# Substitutions in a minibinder against a Marinimicrobium nucleotidyltransferase-like protein

The target is a nucleotidyltransferase-like protein from Marinimicrobium.

Target sequence: MTNNDLDRLSAHLANRFPELEICALIGSRARGDAHPDSDWDFAIQWVKAPNDTWSTLTQTETLRLDLANWLSVPAEAIDLVELPTAGLAMRAAVAEEGLPLITRLPWFHFLSRTWRDLEEHYWNDVYAA

Starting minibinder: MSEEEIEKLDPLSRHFVRGLRAVARSLKYFFPDKSPEEQIAMLKSGEILGMSPEEFAELAARRGKSAFKSDEEFEEIFREFLEE

Predicted starting complex, target first:
């Protein structure tokens, strides 16, 4: 995927999904070592709505189908990681390798929070043993 | 700073340096009108990261200790990331 393609995808997502506050391309496609058959991995975060889990599930499935259509791939080729429920190792990978598409302050806040959590994790491993 | 050099760092320093590279890339993308000097100032203010300048300075000193010999080297490396 070229930089121009990423800019077009970013504009598309911002227009279609105004409640999507983080979307970052991750995985092999973000690292540049993907094969043609590689999945498309995205890390996402929706603007927090008041306690509506069903709405979140619907938004995520709608996004999966939209990305599959935009990329001309089967829906199964789209992997979405929801950052609020992701583990620390996944968050670290997203923070360090992710290519953000549609986000400003929430993305930077995600980065700083991940740094703080990594520090706490390594403190516990190094000094708690 | 090359990927090979980053890989040789201790785990916390490695995560911090890779995180700084991600911040540099994001600043270029979201604030392309800012000069590298302005982007370094934005980082060091801590505001975009949700912290005070003092909190950022403490983080950078604590996590950059293995990676950077001085504040000057920190800025030089961050500027290199901004130019990537």
């Amino acid at each position: 995927m070229t930089n121009n393609d990423l800019d077009r995808l970013s504009a598309h997502l911002a227009n279609r999904f105004p409640e999507l506050e983080i979307c970052a391309l991750i995985g092999s496609r973000a690292r540049g070592d993907a094969h043609p058959d590689s999945d498309w991995d995205f890390a996402i975060q929706w603007v927090k709505a008041p306690n509506d889990t069903w709405s979140t599930l619907t938004q995520t499935e709608t996004l999966r189908l939209d990305l599959a259509n935009w990329l001309s791939v089967p829906a199964e080729a789209i992997d979405l990681v929801e950052l609020p429920t992701a583990g620390l190792a996944m968050r670290a990978a997203v923070a360090e390798e992710g290519l953000p598409l549609i986000t400003r302050l929430p993305w930077f806040h995600f980065l700083s929070r991940t740094w703080r959590d990594l520090e706490e994790h390594y403190w516990n491993d190094v000094y708690a043993a | 700073m090359s990927e090979e050099e980053i890989e040789k760092l201790d785990p916390l320093s490695r995560h911090f340096v890779r995180g700084l590279r991600a911040v540099a890339r994001s600043l270029k993308y979201f604030f392309p009108d800012k000069s590298p000097e302005e982007q370094i100032a934005m980082l060091k203010s801590g505001e975009i990261l949700g912290m005070s300048p003092e909190e950022f300075a403490e983080l950078a000193a604590r996590r950059g200790k293995s990676a950077f010999k001085s504040d000057e080297e920190f800025e030089e490396i961050f500027r290199e990331f901004l130019e990537e």

Nothing here is measured experimentally; all structures and binding effects are computational predictions.

## Pro11Phe and Phe30Tyr

The binder's Pro11 rests against the target's Tyr122, and its Phe30 against Pro100, Thr103, Arg104 and Phe108. Is the predicted effect of Pro11Phe with Phe30Tyr positive, negative or null?

Negative. Phe11 adds the target's Leu118, while Tyr30 hydrogen-bonds to the Ile102 backbone but leaves Pro100 and Phe108. Trading away nonpolar packing may be costly, though either substitution could be responsible.

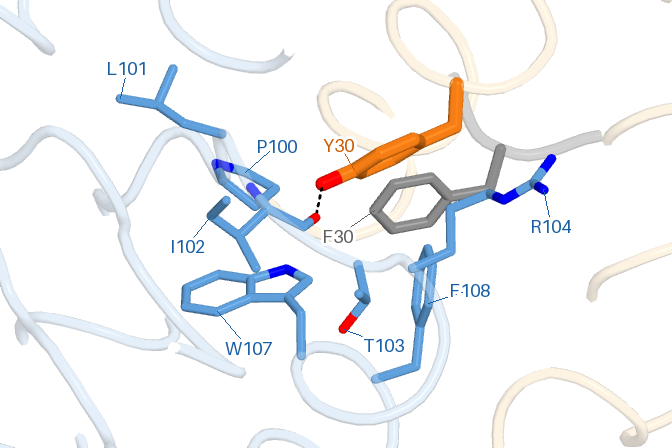
Phe30Tyr near the target's Pro100, Ile102 and Phe108, with the old side chain gray, the new one orange and target residues blue. Here and below, any dashes link polar atoms that lie close in one sampled model; some don't hold up in repeat predictions, and the text doesn't count them.

## Tyr29Phe

The binder's Tyr29 hydrogen-bonds to the target's Ser10. Is Tyr29Phe predicted to be enhancing, neutral or detrimental?

Neutral, so the starting design stays. Without its hydroxyl, the ring lies against the target's Leu101, which may offset the lost bond.

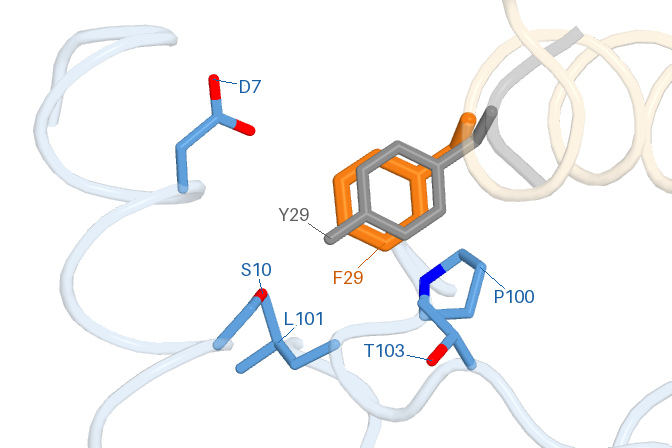
Tyr29Phe with the target's Ser10 and Leu101.

## Ile48Pro

Ile48, in a binder loop, touches the target's Phe108. Should Ile48Pro be carried forward?

No; it is predicted to undermine binding. Proline still reaches Phe108, but the binder's Phe30 no longer does. A stiffer loop may disturb how the binder settles around that ring.

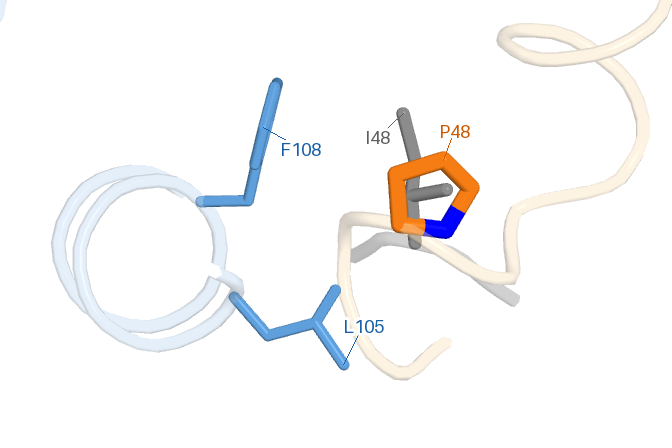
Ile48Pro with the target's Leu105 and Phe108.

## Ser26Phe

Ser26, on the binder's second helix, hydrogen-bonds to the target's Trp107 and sits against Phe108. Does Ser26Phe raise predicted affinity, lower it or leave it alone?

It lowers it sharply, and the model cannot place the binder reliably. Phenylalanine cannot make the hydrogen bond and is probably too large for this spot.

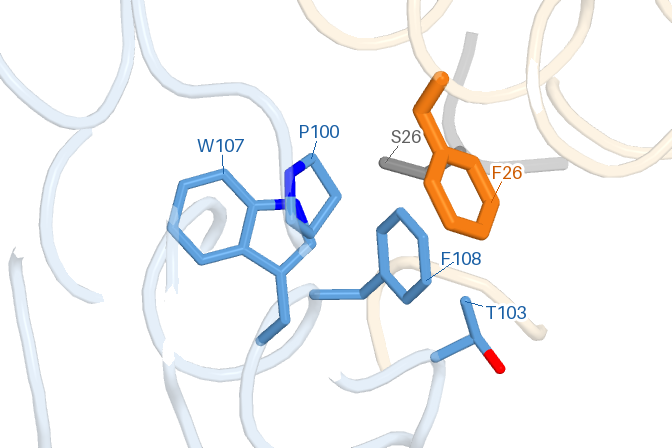
Ser26Phe with the target's Trp107 and Phe108.

## His15Gly

The binder's His15 hydrogen-bonds to the target's Glu96 and Tyr122 and also touches Leu118. How does the model classify His15Gly?

Strongly detrimental, with no dependable binding arrangement. Glycine removes a ring that supplies both polar and nonpolar contacts, and it may also loosen the second helix.

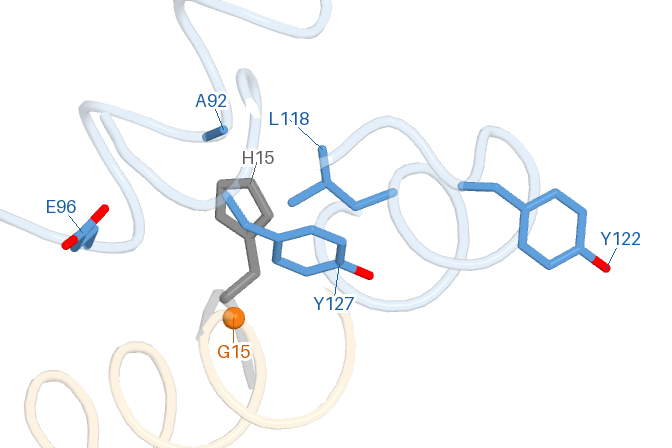
His15Gly with the target's Glu96, Leu118 and Tyr122.

## Leu49His

The binder's loop residue Leu49 lies against the target's Phe108 and Ser112, with a backbone hydrogen bond to the latter. Is Leu49His worth keeping?

No; predicted binding weakens, and the binder's position becomes uncertain. A polar ring is probably a poor replacement for leucine's flexible, nonpolar side chain.

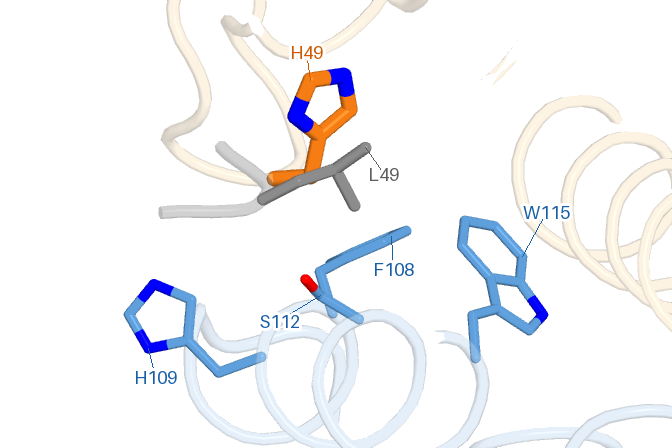
Leu49His with the target's Phe108 and Ser112.

## Glu55Val

Glu55, on the binder's fourth helix, has no lasting contact with the target. Is the computed effect of Glu55Val positive, negative or null?

Negative, and the complex is no longer modelled with confidence. The contacts do not explain this, although valine generally suits a helix less well than glutamate.

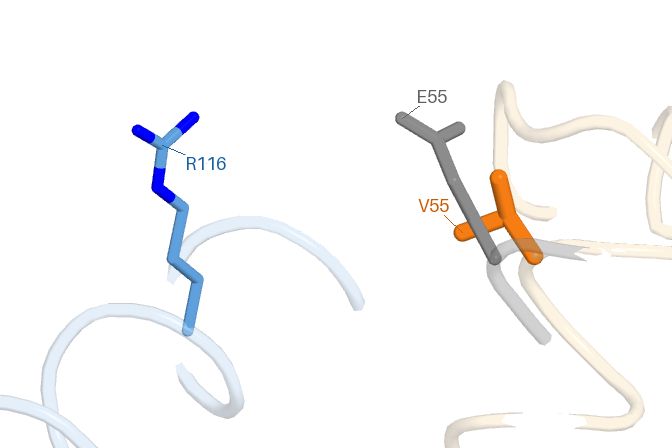
Glu55Val with the target's Arg116.

## Arg62Met

On the same helix, Arg62 forms a salt bridge with the target's Glu119. Would Arg62Met enhance predicted binding, harm it or be neutral?

It harms it, leaving the docking in doubt. Methionine is long but uncharged, so the lost charge pairing is the likely cause.

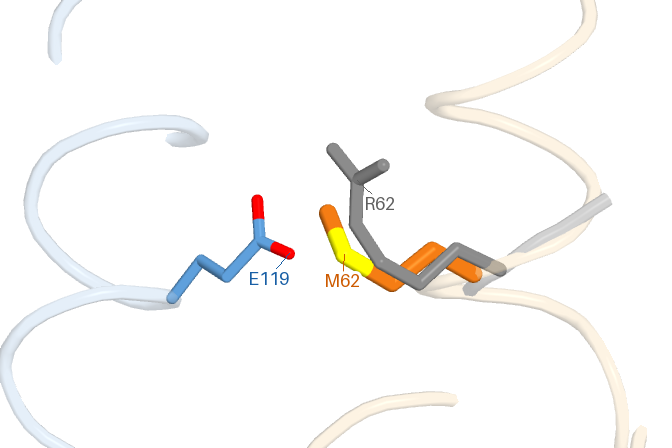
Arg62Met laid onto the earlier design's pose, with the target's Glu119.

## Leu49Thr

This variant returns to the binder's Leu49, which meets the target's Phe108 and Ser112. Should Leu49Thr go ahead?

No; it is expected to weaken binding. Threonine only grazes the target's Phe108 and His109. Like histidine, it is more polar than leucine, and it may also be too short.

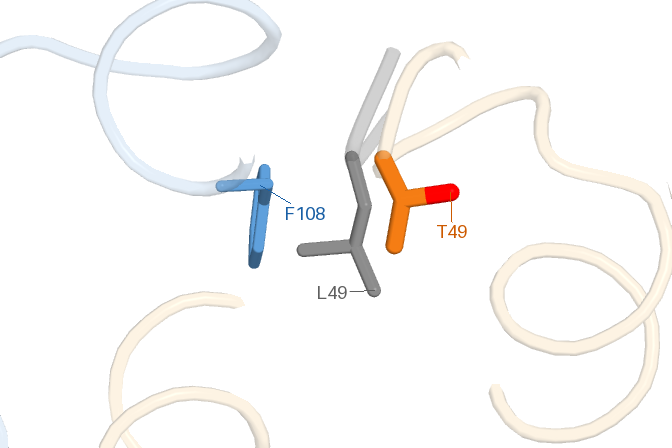
Leu49Thr with the target's Phe108, the old binder laid onto the new pose.

## Leu12Ile and Ser26Gly

The binder's Leu12 touches the target's Tyr122, while Ser26 engages Trp107 and Phe108. Which way do Leu12Ile and Ser26Gly together move predicted affinity, if at all?

Down, and no convincing complex emerges. Glycine, like phenylalanine, lacks serine's hydroxyl, but isoleucine's different branching could also matter. Their effects cannot be separated.

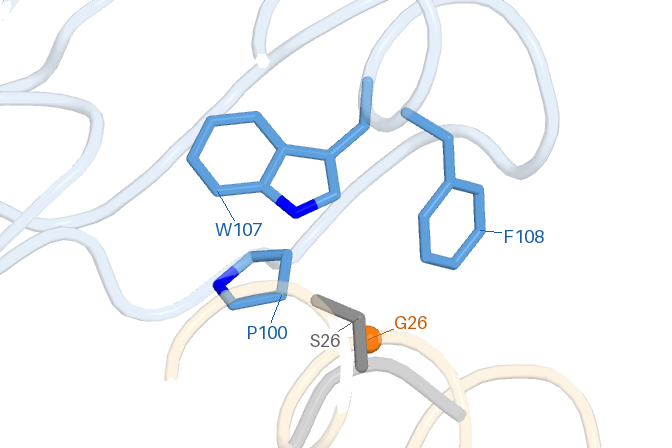
Ser26Gly with the target's Pro100, Trp107 and Phe108.

## Arg18Phe

The binder's Arg18 leans on the target's Glu96. Is Arg18Phe enhancing, neutral or detrimental in the model?

Neutral, and it is not adopted. Phenylalanine keeps the Glu96 contact, suggesting that charge is dispensable here. The binder's Arg25 loses its contacts with the target's Gly98 and Leu99, at no apparent net cost.

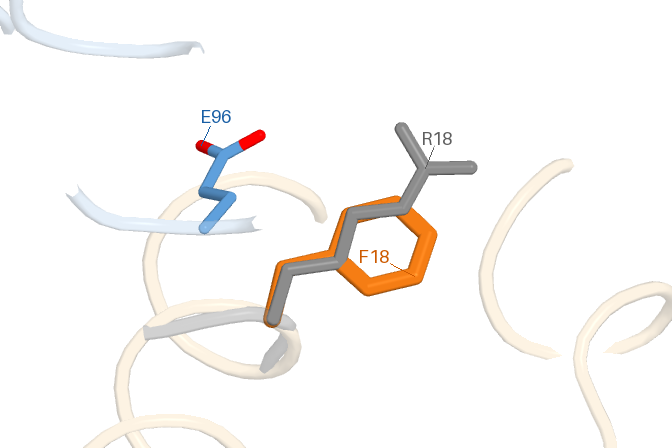
Arg18Phe with the target's Glu96.

## Gly19Arg

Gly19, on the binder's second helix, just brushes the target's Glu96 and Trp115. Does Gly19Arg merit a place in the design?

No; predicted binding suffers badly, and the binder has no reliable placement. Pairing with Glu96 might seem possible, but the helix probably runs too close to the target to fit an arginine.

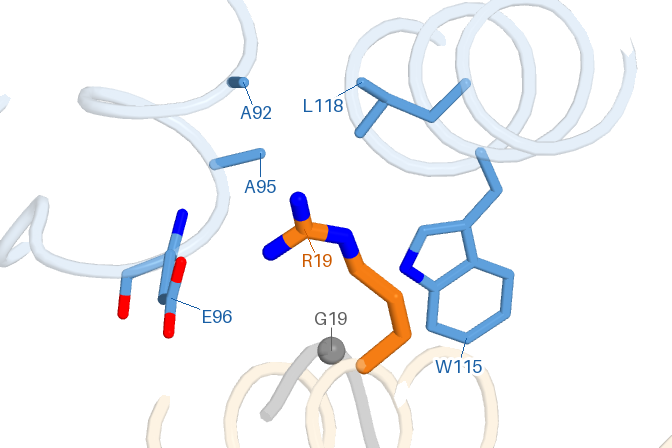
Gly19Arg with the target's Glu96, Trp115 and Leu118.

## Ile48Phe and Arg62Tyr

The binder's Ile48 contacts the target's Phe108, and Arg62 pairs with Glu119. Is the predicted effect of Ile48Phe with Arg62Tyr positive, negative or null?

Strongly negative, with the binding geometry unresolved. Tyrosine gives up the salt bridge, as methionine does, and phenylalanine may crowd the loop. Neither can be singled out.

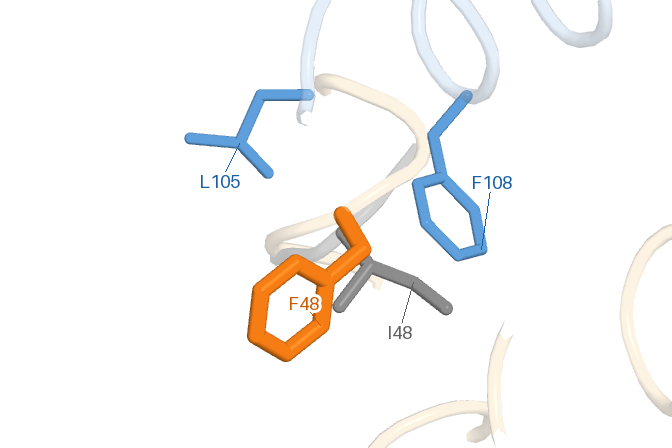
Ile48Phe with the target's Leu105 and Phe108.

## Arg25Gln

The binder's Arg25 hydrogen-bonds to the backbone of the target's Gly98 and rests on Leu99. How should the predicted effect of Arg25Gln be classified?

Enhancing, and this variant becomes the best design so far. Glutamine makes no persistent contact with the target, so the contacts do not account for the gain.

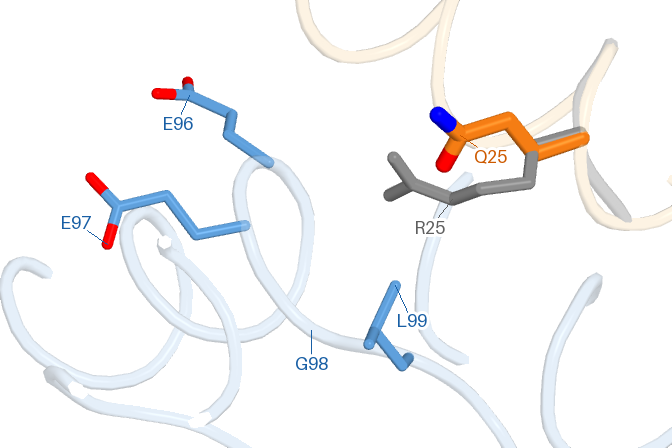
Arg25Gln with the target's Gly98 and Leu99.

## Arg63Met

Arg63, on the binder's fourth helix, also forms a salt bridge with the target's Glu119. Should Arg63Met join Gln25?

Yes; it is predicted to boost binding greatly, giving a new best design so far. Methionine lies against the target's Trp115 and Glu119. Elsewhere, the binder's His15 gains packing with Tyr122 and Ala22 with Glu96, while Leu59 leaves Trp115.

A flexible, nonpolar side chain probably suits the tryptophan ring, and Arg62 remains available to pair with Glu119. That may be why the same swap has opposite effects at these neighboring positions.

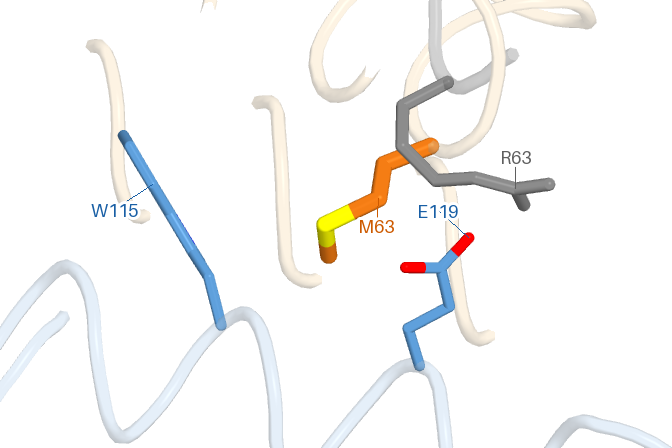
Arg63Met with the target's Trp115 and Glu119.

## Gln25Arg and Ala60Arg

In the best design so far, neither Gln25 nor Ala60 holds a steady contact with the target. Do Gln25Arg and Ala60Arg together raise predicted affinity, lower it or leave it unchanged?

They raise it, and both are carried forward with Met63. The restored Arg25 regains the target's Gly98 and Leu99, while Arg60 finds no lasting partner. The binder's Tyr29 now touches Thr103, Phe30 touches Trp107 and Ile48 touches Leu105, although Phe31 leaves Arg104 and Leu49 leaves Phe108.

This repacking may help, but neither substitution can take the credit alone, especially since removing Arg25 is favorable in the starting design.

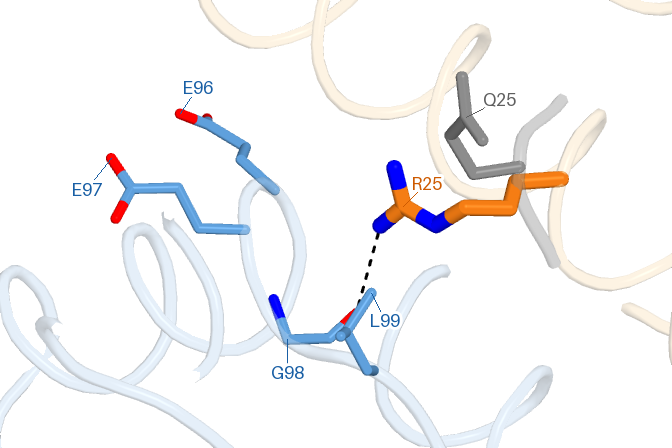
Gln25Arg with the target's Gly98 and Leu99.

## Leu49Pro and Arg62Gly

The binder's Leu49 now touches the target's Ser112 and Trp115 and keeps its backbone hydrogen bond to Ser112, while Arg62 still pairs with Glu119. Is Leu49Pro with Arg62Gly predicted to be enhancing, neutral or detrimental?

Strongly detrimental, and the model finds no trustworthy fit. Proline may distort the loop, and glycine removes the salt bridge. Both positions fare poorly when changed alone, so both may contribute.

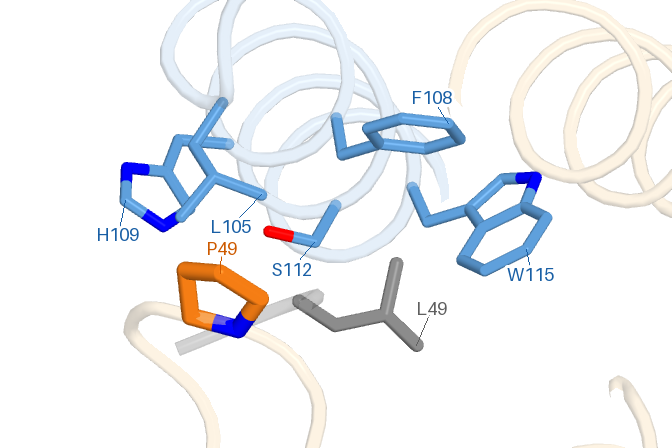
Leu49Pro laid onto the earlier design's pose, with the target's Phe108, Ser112 and Trp115.

## What this target wants

The best design overall differs from the start by Ala60Arg and Arg63Met, with Arg25 restored. It is predicted to bind far better, through a confidently modelled interface.

Final minibinder: MSEEEIEKLDPLSRHFVRGLRAVARSLKYFFPDKSPEEQIAMLKSGEILGMSPEEFAELRARMGKSAFKSDEEFEEIFREFLEE

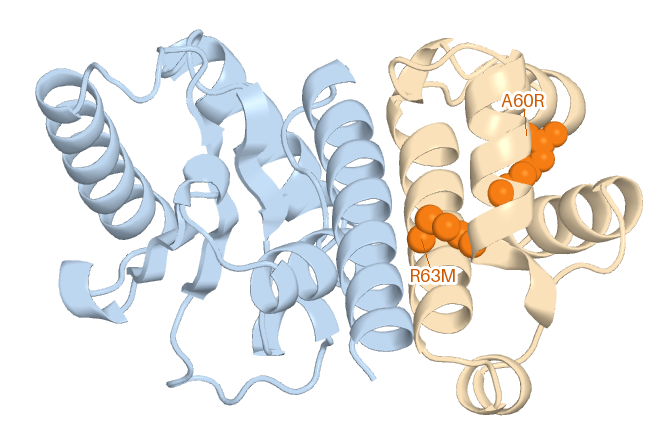
The final complex, with the target pale blue, the binder pale orange and side chains that differ from the start as orange spheres.

The predictions favor nonpolar side chains around the target's Phe108 and Trp115. The binder's Leu27, Phe30 and Ile48 cover Phe108, while Phe16, Leu20, Leu49, Leu59 and Met63 cover Trp115, and Val23 touches both. Methionine at 63 gives the largest predicted gain.

They also favor a few polar partners: binder His15 for the target's Glu96, a small hydrogen-bonding Ser26 for Trp107, and a positive Arg62 for Glu119. Binder positions 18 and 29 each tolerate phenylalanine, and the preference at 25 is unsettled.

The changes to avoid, according to the predictions, are bulk at binder positions 19 and 26, removal of the His15 ring, proline or polar replacements in the loop at 48 and 49, loss of the charge at 62, and valine at 55.